The target is a DUF4387 domain-containing protein from Paracoccaceae.

Target sequence: MARLGDVAVKVRSKNAGPFWVTIDIFCGSAKAFDRVRAAITAERAAEVLQTPTQTLKRFEIPDLKVVKLSIPRPAVQGTVADRDMHGAALGALMAEVEI

Starting minibinder: SEEKLLALYEDFGDAMDRLDAEIYKAPTKANKRKFNNTLLRYGRKLKKLAGWTTEVDKKKGEISFFSAKGRFQFLFRFEPVN

The predicted pose of the binder on its target:
């Protein structure tokens, strides 16, 4: 098994509007894309990100070899920097998943 | 090319992240409208570069992106503004 962050080129979190945080898994190759999309199911991603499965949206973007995850934004009080740190932590958490 | 398409996708994500930060700082109709209009602008960029299309559902506040082959790729959510 390998760490997701080592199989993918990068794992990035971004704010995607007032409601949602997204995590993009940039796979970089067809082999990595096939491995990641097989291993990172909606159910597994929801468990890792601690959100109910029905709240998570999962997209496979073959033209880019990206697996995209969108979850409802957890409530975070504070500055933009505080919110960005929380979002970045979600991306880091996903990168540690063994696949 | 795949390289150019990926670069545009990352630019798109970065632009939307910056506009979301503007809404967080100041949740005005103008900032929300700028966010929504930028989604449409990147839809046009993706169409010009790679033949992608979009479908807007104003009721749900969703814009869906389809590749040139008509395959669904992903969607963004937005807050509709008058």
């Amino acid at each position: 098994m390998a760490r997701l962050g080592d199989v993918a080129v990068k794992v990035r979190s971004k704010n995607a509007g007032p409601f949602w945080v997204t995590i993009d898994i940039f796979c970089g190759s067809a082999k990595a894309f096939d491995r990641v999309r097989a291993a990172i199911t909606a159910e597994r991603a929801a468990e890792v990100l601690q959100t109910p499965t029905q709240t998570l949206k999962r997209f496979e973007i073959p033209d880019l070899k990206v697996v995209k995850l969108s979850i409802p934004r957890p409530a975070v009080q504070g500055t933009v920097a505080d919110r960005d740190m929380h979002g970045a932590a979600l991306g880091a958490l996903m990168a540690e998943v063994e696949i | 090319s795949e390289e150019k398409l990926l670069a545009l996708y990352e630019d798109f994500g970065d632009a939307m992240d910056r506009l979301d930060a503007e809404i967080y700082k100041a949740p005005t109709k103008a900032n929300k409208r700028k966010f929504n209009n930028t989604l449409l602008r990147y839809g046009r960029k993706l169409k010009k570069l790679a033949g992608w299309t979009t479908e807007v559902d104003k009721k749900k506040g969703e814009i869906s992106f389809f590749s040139a082959k008509g395959r669904f790729q992903f969607l963004f959510r937005f807050e509709p503004v008058n």

All structures and outcomes here are computed predictions, and none has been measured in a laboratory.

The first mutant changes Y to L at position 9, in the binder's first helix, which would seem to leave predicted affinity far lower. Y9 hydrogen-bonds to target D24 and K68 and rests against F26, I61, L64 and V66. Leucine keeps the hydrophobic character but has neither the ring nor the hydroxyl. The mutant cannot be placed reliably on the target, so the importance of those features is an inference. The starting design remains the parent sequence.

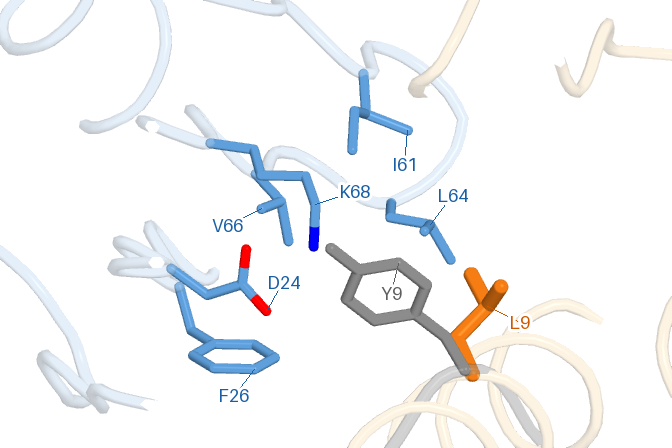
Y to L at position 9, overlaid on the earlier pose, with the old side chain gray, the new one orange, and target D24, F26, I61, L64, V66 and K68 blue. Each close-up shows one of several predicted models, with close polar atoms joined by dashes; the text counts only contacts that most of the models share.

Due to the mutation of R to F at position 77, in strand 3, the modelled interaction is reinforced. The arginine lies against target W20 and K57, placing two positive charges close together, whereas the phenylalanine meets target P18. Binder I23 also reaches P18, while binder Q73 and F74 lose their contacts with target I61. Relief of charge repulsion may help, but the gain could equally reflect how this particular design settles on the target. This mutant becomes the parent sequence.

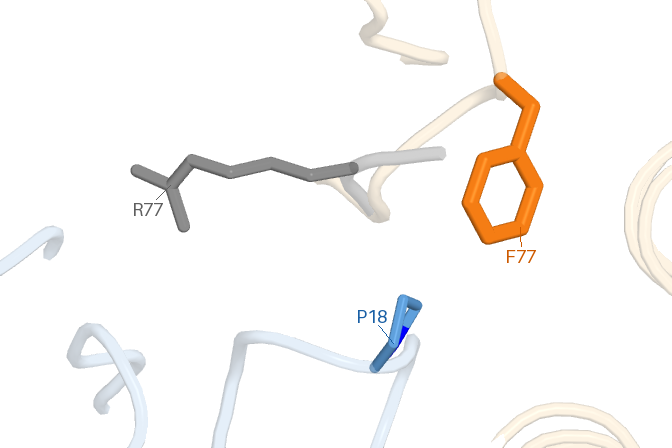
R to F at position 77 beside target P18, with the old binder overlaid on the new pose.

With F to Y at position 72, in a loop, the binder is expected to bind less tightly. F72 touches target F59, I61 and K68, but the tyrosine finds no lasting partner. Its added hydroxyl is probably costly to bury against this largely nonpolar patch. F72 stays.

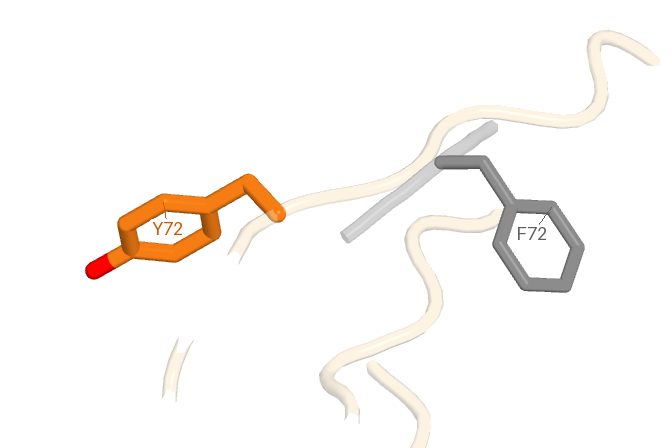
F to Y at position 72, with the old binder overlaid on the new pose.

Changing Y to H at position 9 reads as a loss for predicted binding. Histidine keeps the hydrogen bond to target D24 and the contact with L64, but gives up K68, F26 and I61. Taken with the leucine mutant, this suggests that the site needs both a broad ring and a polar tip long enough to bridge D24 and K68. Y9 is retained.

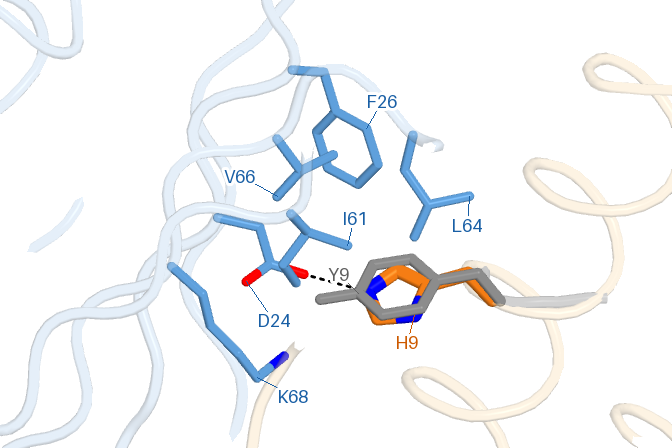
Y to H at position 9, among target D24, F26, I61, L64, V66 and K68.

The mutant with D to S at position 20, in helix 1, is predicted to engage the target more strongly than the parent sequence does. Both residues sit against target N15 and G17, but serine trades a salt bridge with target R83 for a hydrogen bond to the G17 backbone. A compact, neutral hydroxyl may suit this close approach to the target's loop better than a carboxylate, which is harder to strip of water. S20 is carried forward.

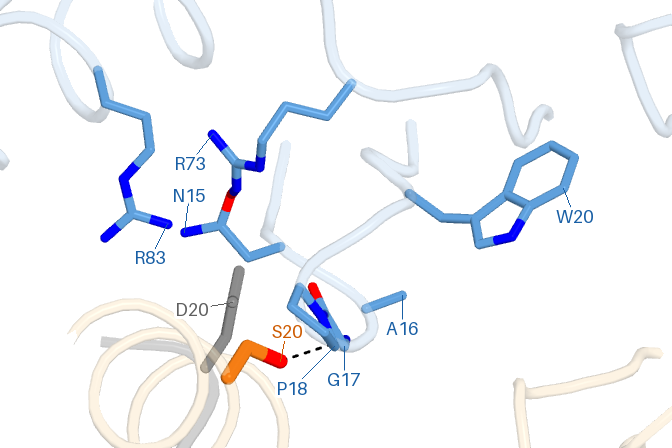
D to S at position 20, near target N15, G17, R73 and R83.

It would seem that combining Y to L at position 9 with L to Y at position 75 leaves computed affinity far lower. In the parent sequence, Y9 still bridges target D24 and K68, and L75, in strand 3, touches target F19. No dependable complex emerges for the mutant. Since L9 alone has a similar effect, it probably suffices to explain the loss, and Y75 cannot be judged separately. Neither mutation is kept.

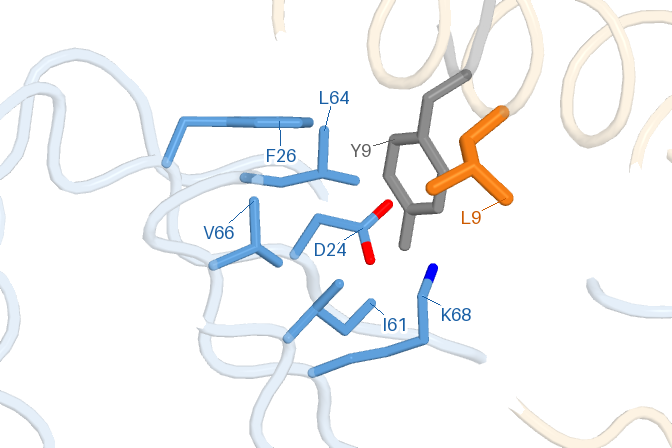
Y to L at position 9, shown with target D24, F26, I61, L64, V66 and K68.

Due to Y to D at position 24 together with E to V at position 79, the predicted interaction is strengthened. In helix 1, binder Y24 leans on target R73, whereas the aspartate forms salt bridges with both R73 and R83 and touches V80, although it also approaches the negative charge of target D84. In a binder loop, E79 has no consistent partner, while the valine settles on target P18. Charge pairing and added nonpolar contact are both plausible contributors, and neither is tested alone. Both mutations enter the parent sequence.

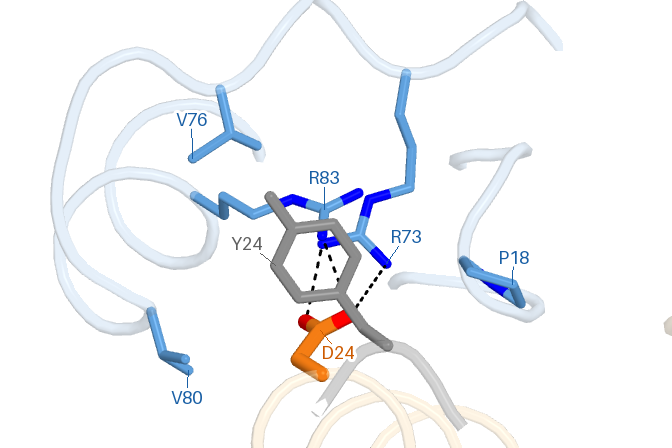
Y to D at position 24, near target P18, R73, V76, V80 and R83.

With G to D at position 13 and Q to Y at position 73, the binder is expected to bind about as tightly as before. G13, in helix 1, only grazes target K14. The aspartate pairs with target K68 but comes close to the like charge of target D24. In strand 3, the tyrosine keeps glutamine's contact with target I61, adds P62 and hydrogen-bonds to D63. Gains and costs may cancel, or each may be small. The parent sequence is unchanged.

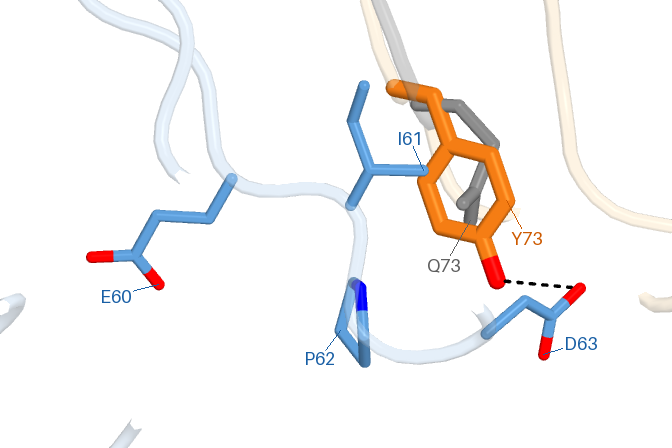
Q to Y at position 73, beside target E60, I61, P62 and D63.

Changing L to M at position 75 amounts to a non-event for predicted binding. In the current parent sequence the leucine rests on target F59. Methionine preserves that contact and extends to K57, but the extra reach of this flexible side chain apparently adds little. L75 stays.

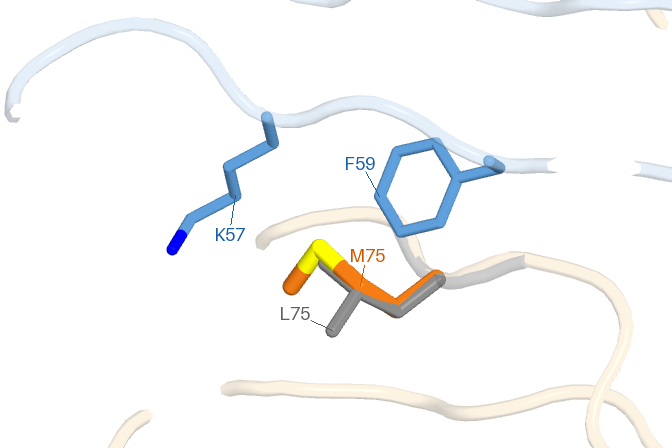
L to M at position 75, with target K57 and F59.

The mutant with F to L at position 77 is modelled to engage the target about as strongly as the parent sequence does. F77 now lies against target W20, and leucine does the same, so an aromatic ring appears unnecessary for this contact. F77 is retained.

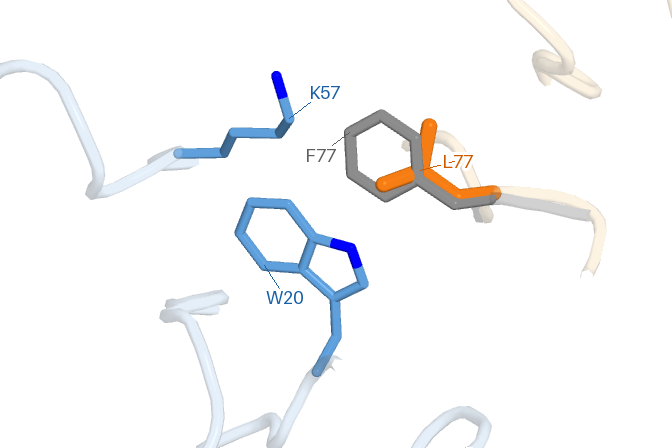
F to L at position 77, with target W20 and K57.

It would seem that E to M at position 2, paired with S to N at position 67, leaves predicted affinity where it was. At the start of helix 1, a salt bridge to target K65 gives way to methionine packing against L64 and K65. In a binder loop, S67 only brushes target D63, whereas asparagine hydrogen-bonds to it. These exchanges may be roughly even, although the pair does not reveal the effect of either mutation alone. Neither is adopted.

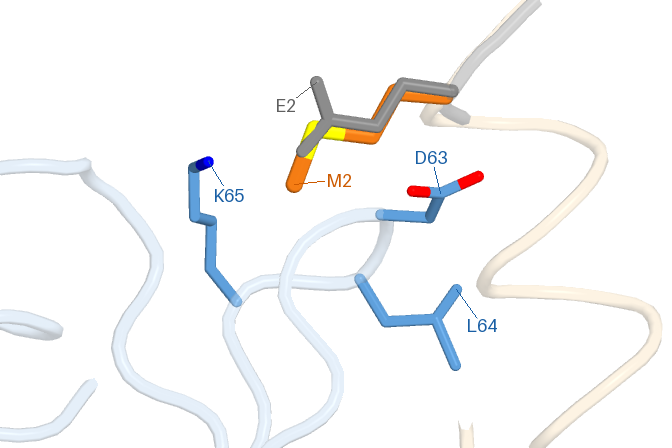
E to M at position 2, near target D63, L64 and K65.

After the mutation of S to Q at position 67, the computed interaction is undisturbed. The longer side chain turns a glancing contact with target D63 into packing against I61 and D63. Binder W52 also gains contacts in this region, while binder R71 loses target P62. The fuller set of contacts brings no evident benefit, and S67 stays.

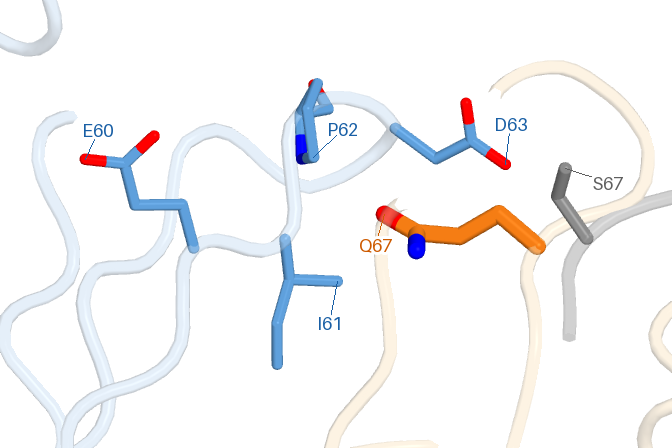
S to Q at position 67, beside target E60, I61, P62 and D63.

With L to I at position 5, in helix 1, the binder is expected to hold on about as tightly. Both isomers meet target L64, which suggests that this contact accepts either branching pattern. The parent sequence keeps L5.

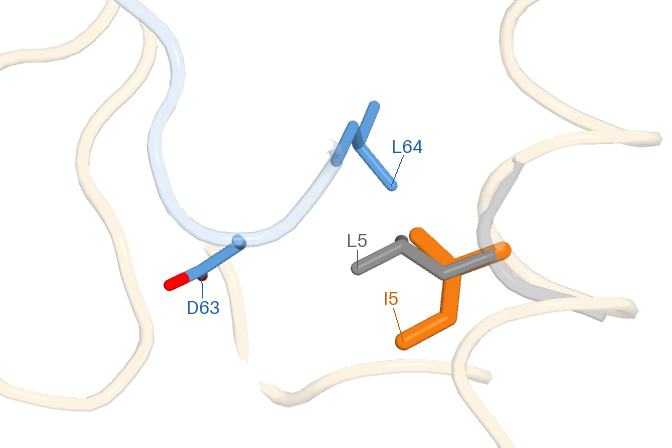
L to I at position 5, with target D63 and L64.

The mutation of R to L at position 71, in a loop, is best read as neutral for predicted binding. Arginine and leucine both lie against target P62. The arginine probably makes this contact through its hydrocarbon stem, which leucine can imitate without a charge. R71 remains.

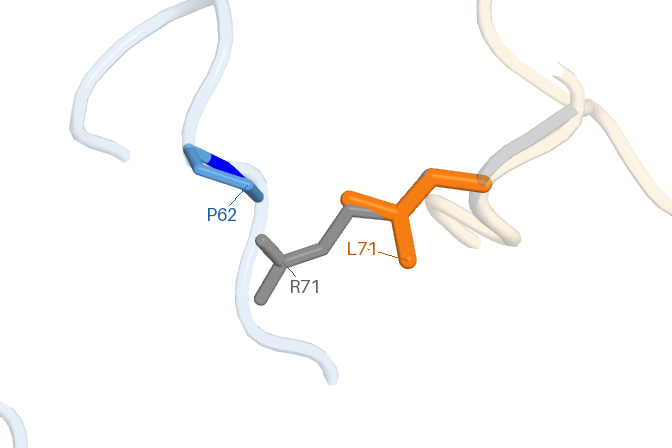
R to L at position 71, next to target P62.

The mutant carrying S to T at position 20 and Q to L at position 73 is predicted to engage the target about as strongly as the parent sequence does. Threonine reproduces serine's contacts with target N15 and G17, including the backbone hydrogen bond, consistent with a preference for a small hydroxyl side chain. Leucine takes over glutamine's contact with target I61. Neither mutation is carried forward.

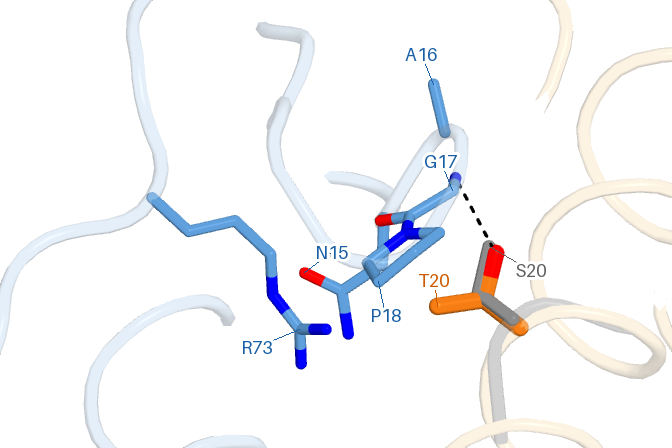
S to T at position 20, near target N15, A16, G17, P18 and R73.

It would seem that Q to I at position 73 leaves modelled affinity unchanged. Isoleucine touches target I61, as glutamine, tyrosine and leucine all do from this position. The contact appears to depend little on side-chain shape or polarity, and Q73 stays.

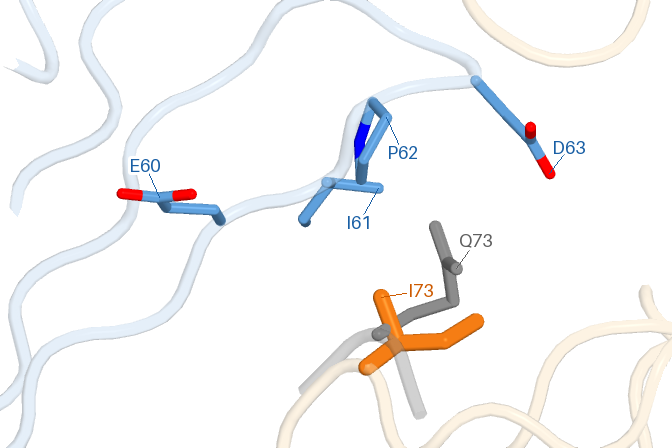
Q to I at position 73, beside target E60, I61, P62 and D63.

Following the mutation of S to D at position 67, the predicted interaction holds steady. Where serine scarcely reaches target D63, aspartate presses a like charge against it. Binder R71, however, gains a salt bridge to D63, which may offset the repulsion. The parent sequence keeps S67.

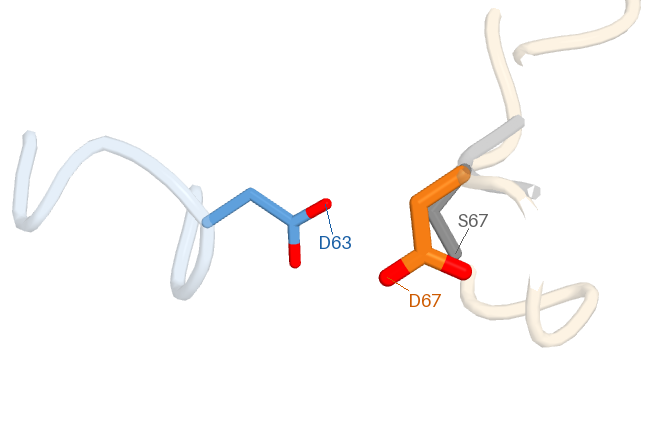
S to D at position 67, next to target D63.

With F to R at position 77, restoring the starting residue, the binder is expected to bind about as tightly as the parent sequence. Arginine keeps the contact with target W20, returns to the vicinity of positively charged K57 and hydrogen-bonds to target S70. The earlier advantage of phenylalanine thus appears to depend on the surrounding sequence, which has since changed at positions 20, 24 and 79. The S70 bond may compensate for the repulsion, but the contacts do not settle the matter. F77 is kept.

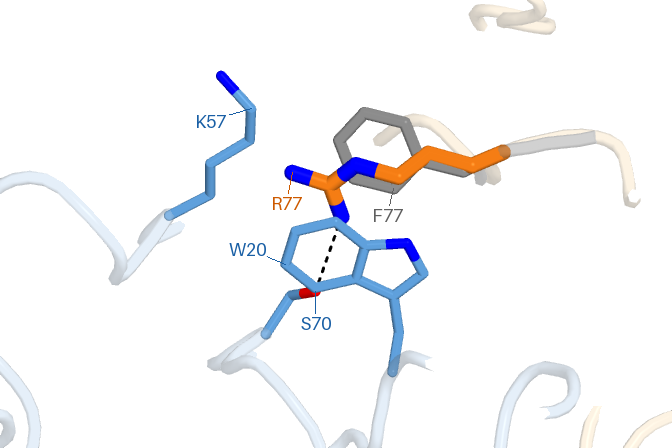
F to R at position 77, with target W20, K57 and S70.

The best design overall carries D to S at position 20, Y to D at position 24, R to F at position 77 and E to V at position 79. It is predicted to bind far better than the starting design, and its interface is modelled with confidence.

Final sequence: SEEKLLALYEDFGDAMDRLSAEIDKAPTKANKRKFNNTLLRYGRKLKKLAGWTTEVDKKKGEISFFSAKGRFQFLFFFVPVN

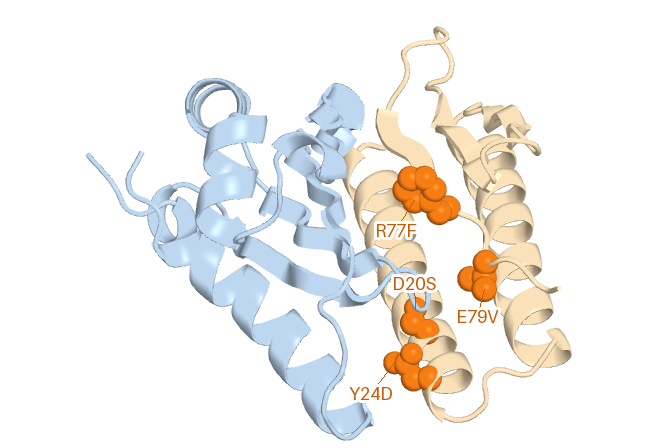
The final complex, with the target pale blue, the binder pale orange and the side chains that differ from the start as orange spheres.

Against this target, the predictions favor a binder anchored by tyrosine at position 9, with its ring against target F26, I61 and L64 and its hydroxyl bridging target D24 and K68. Farther along helix 1, they favor a small hydroxyl side chain at position 20, facing the backbone of target G17. Aspartate at position 24, near target R73 and R83, and valine at position 79, on target P18, are favored as a pair. Binder E10 and D14 form salt bridges with target K10 and K14, although no mutant tests their value.

In and around strand 3, the predictions favor phenylalanine at position 72, beside target F59. Binder F74 and F76 add untested nonpolar contacts, and position 75 accepts leucine or methionine. Position 77, on target W20, accepts phenylalanine, leucine or arginine once the other mutations are present. Positions 2, 5, 13, 67, 71 and 73 tolerate the substitutions tried, and extra contacts around target D63 bring no predicted gain. The changes to avoid are leucine or histidine at position 9, tyrosine at position 72 and, probably, a return to aspartate at position 20.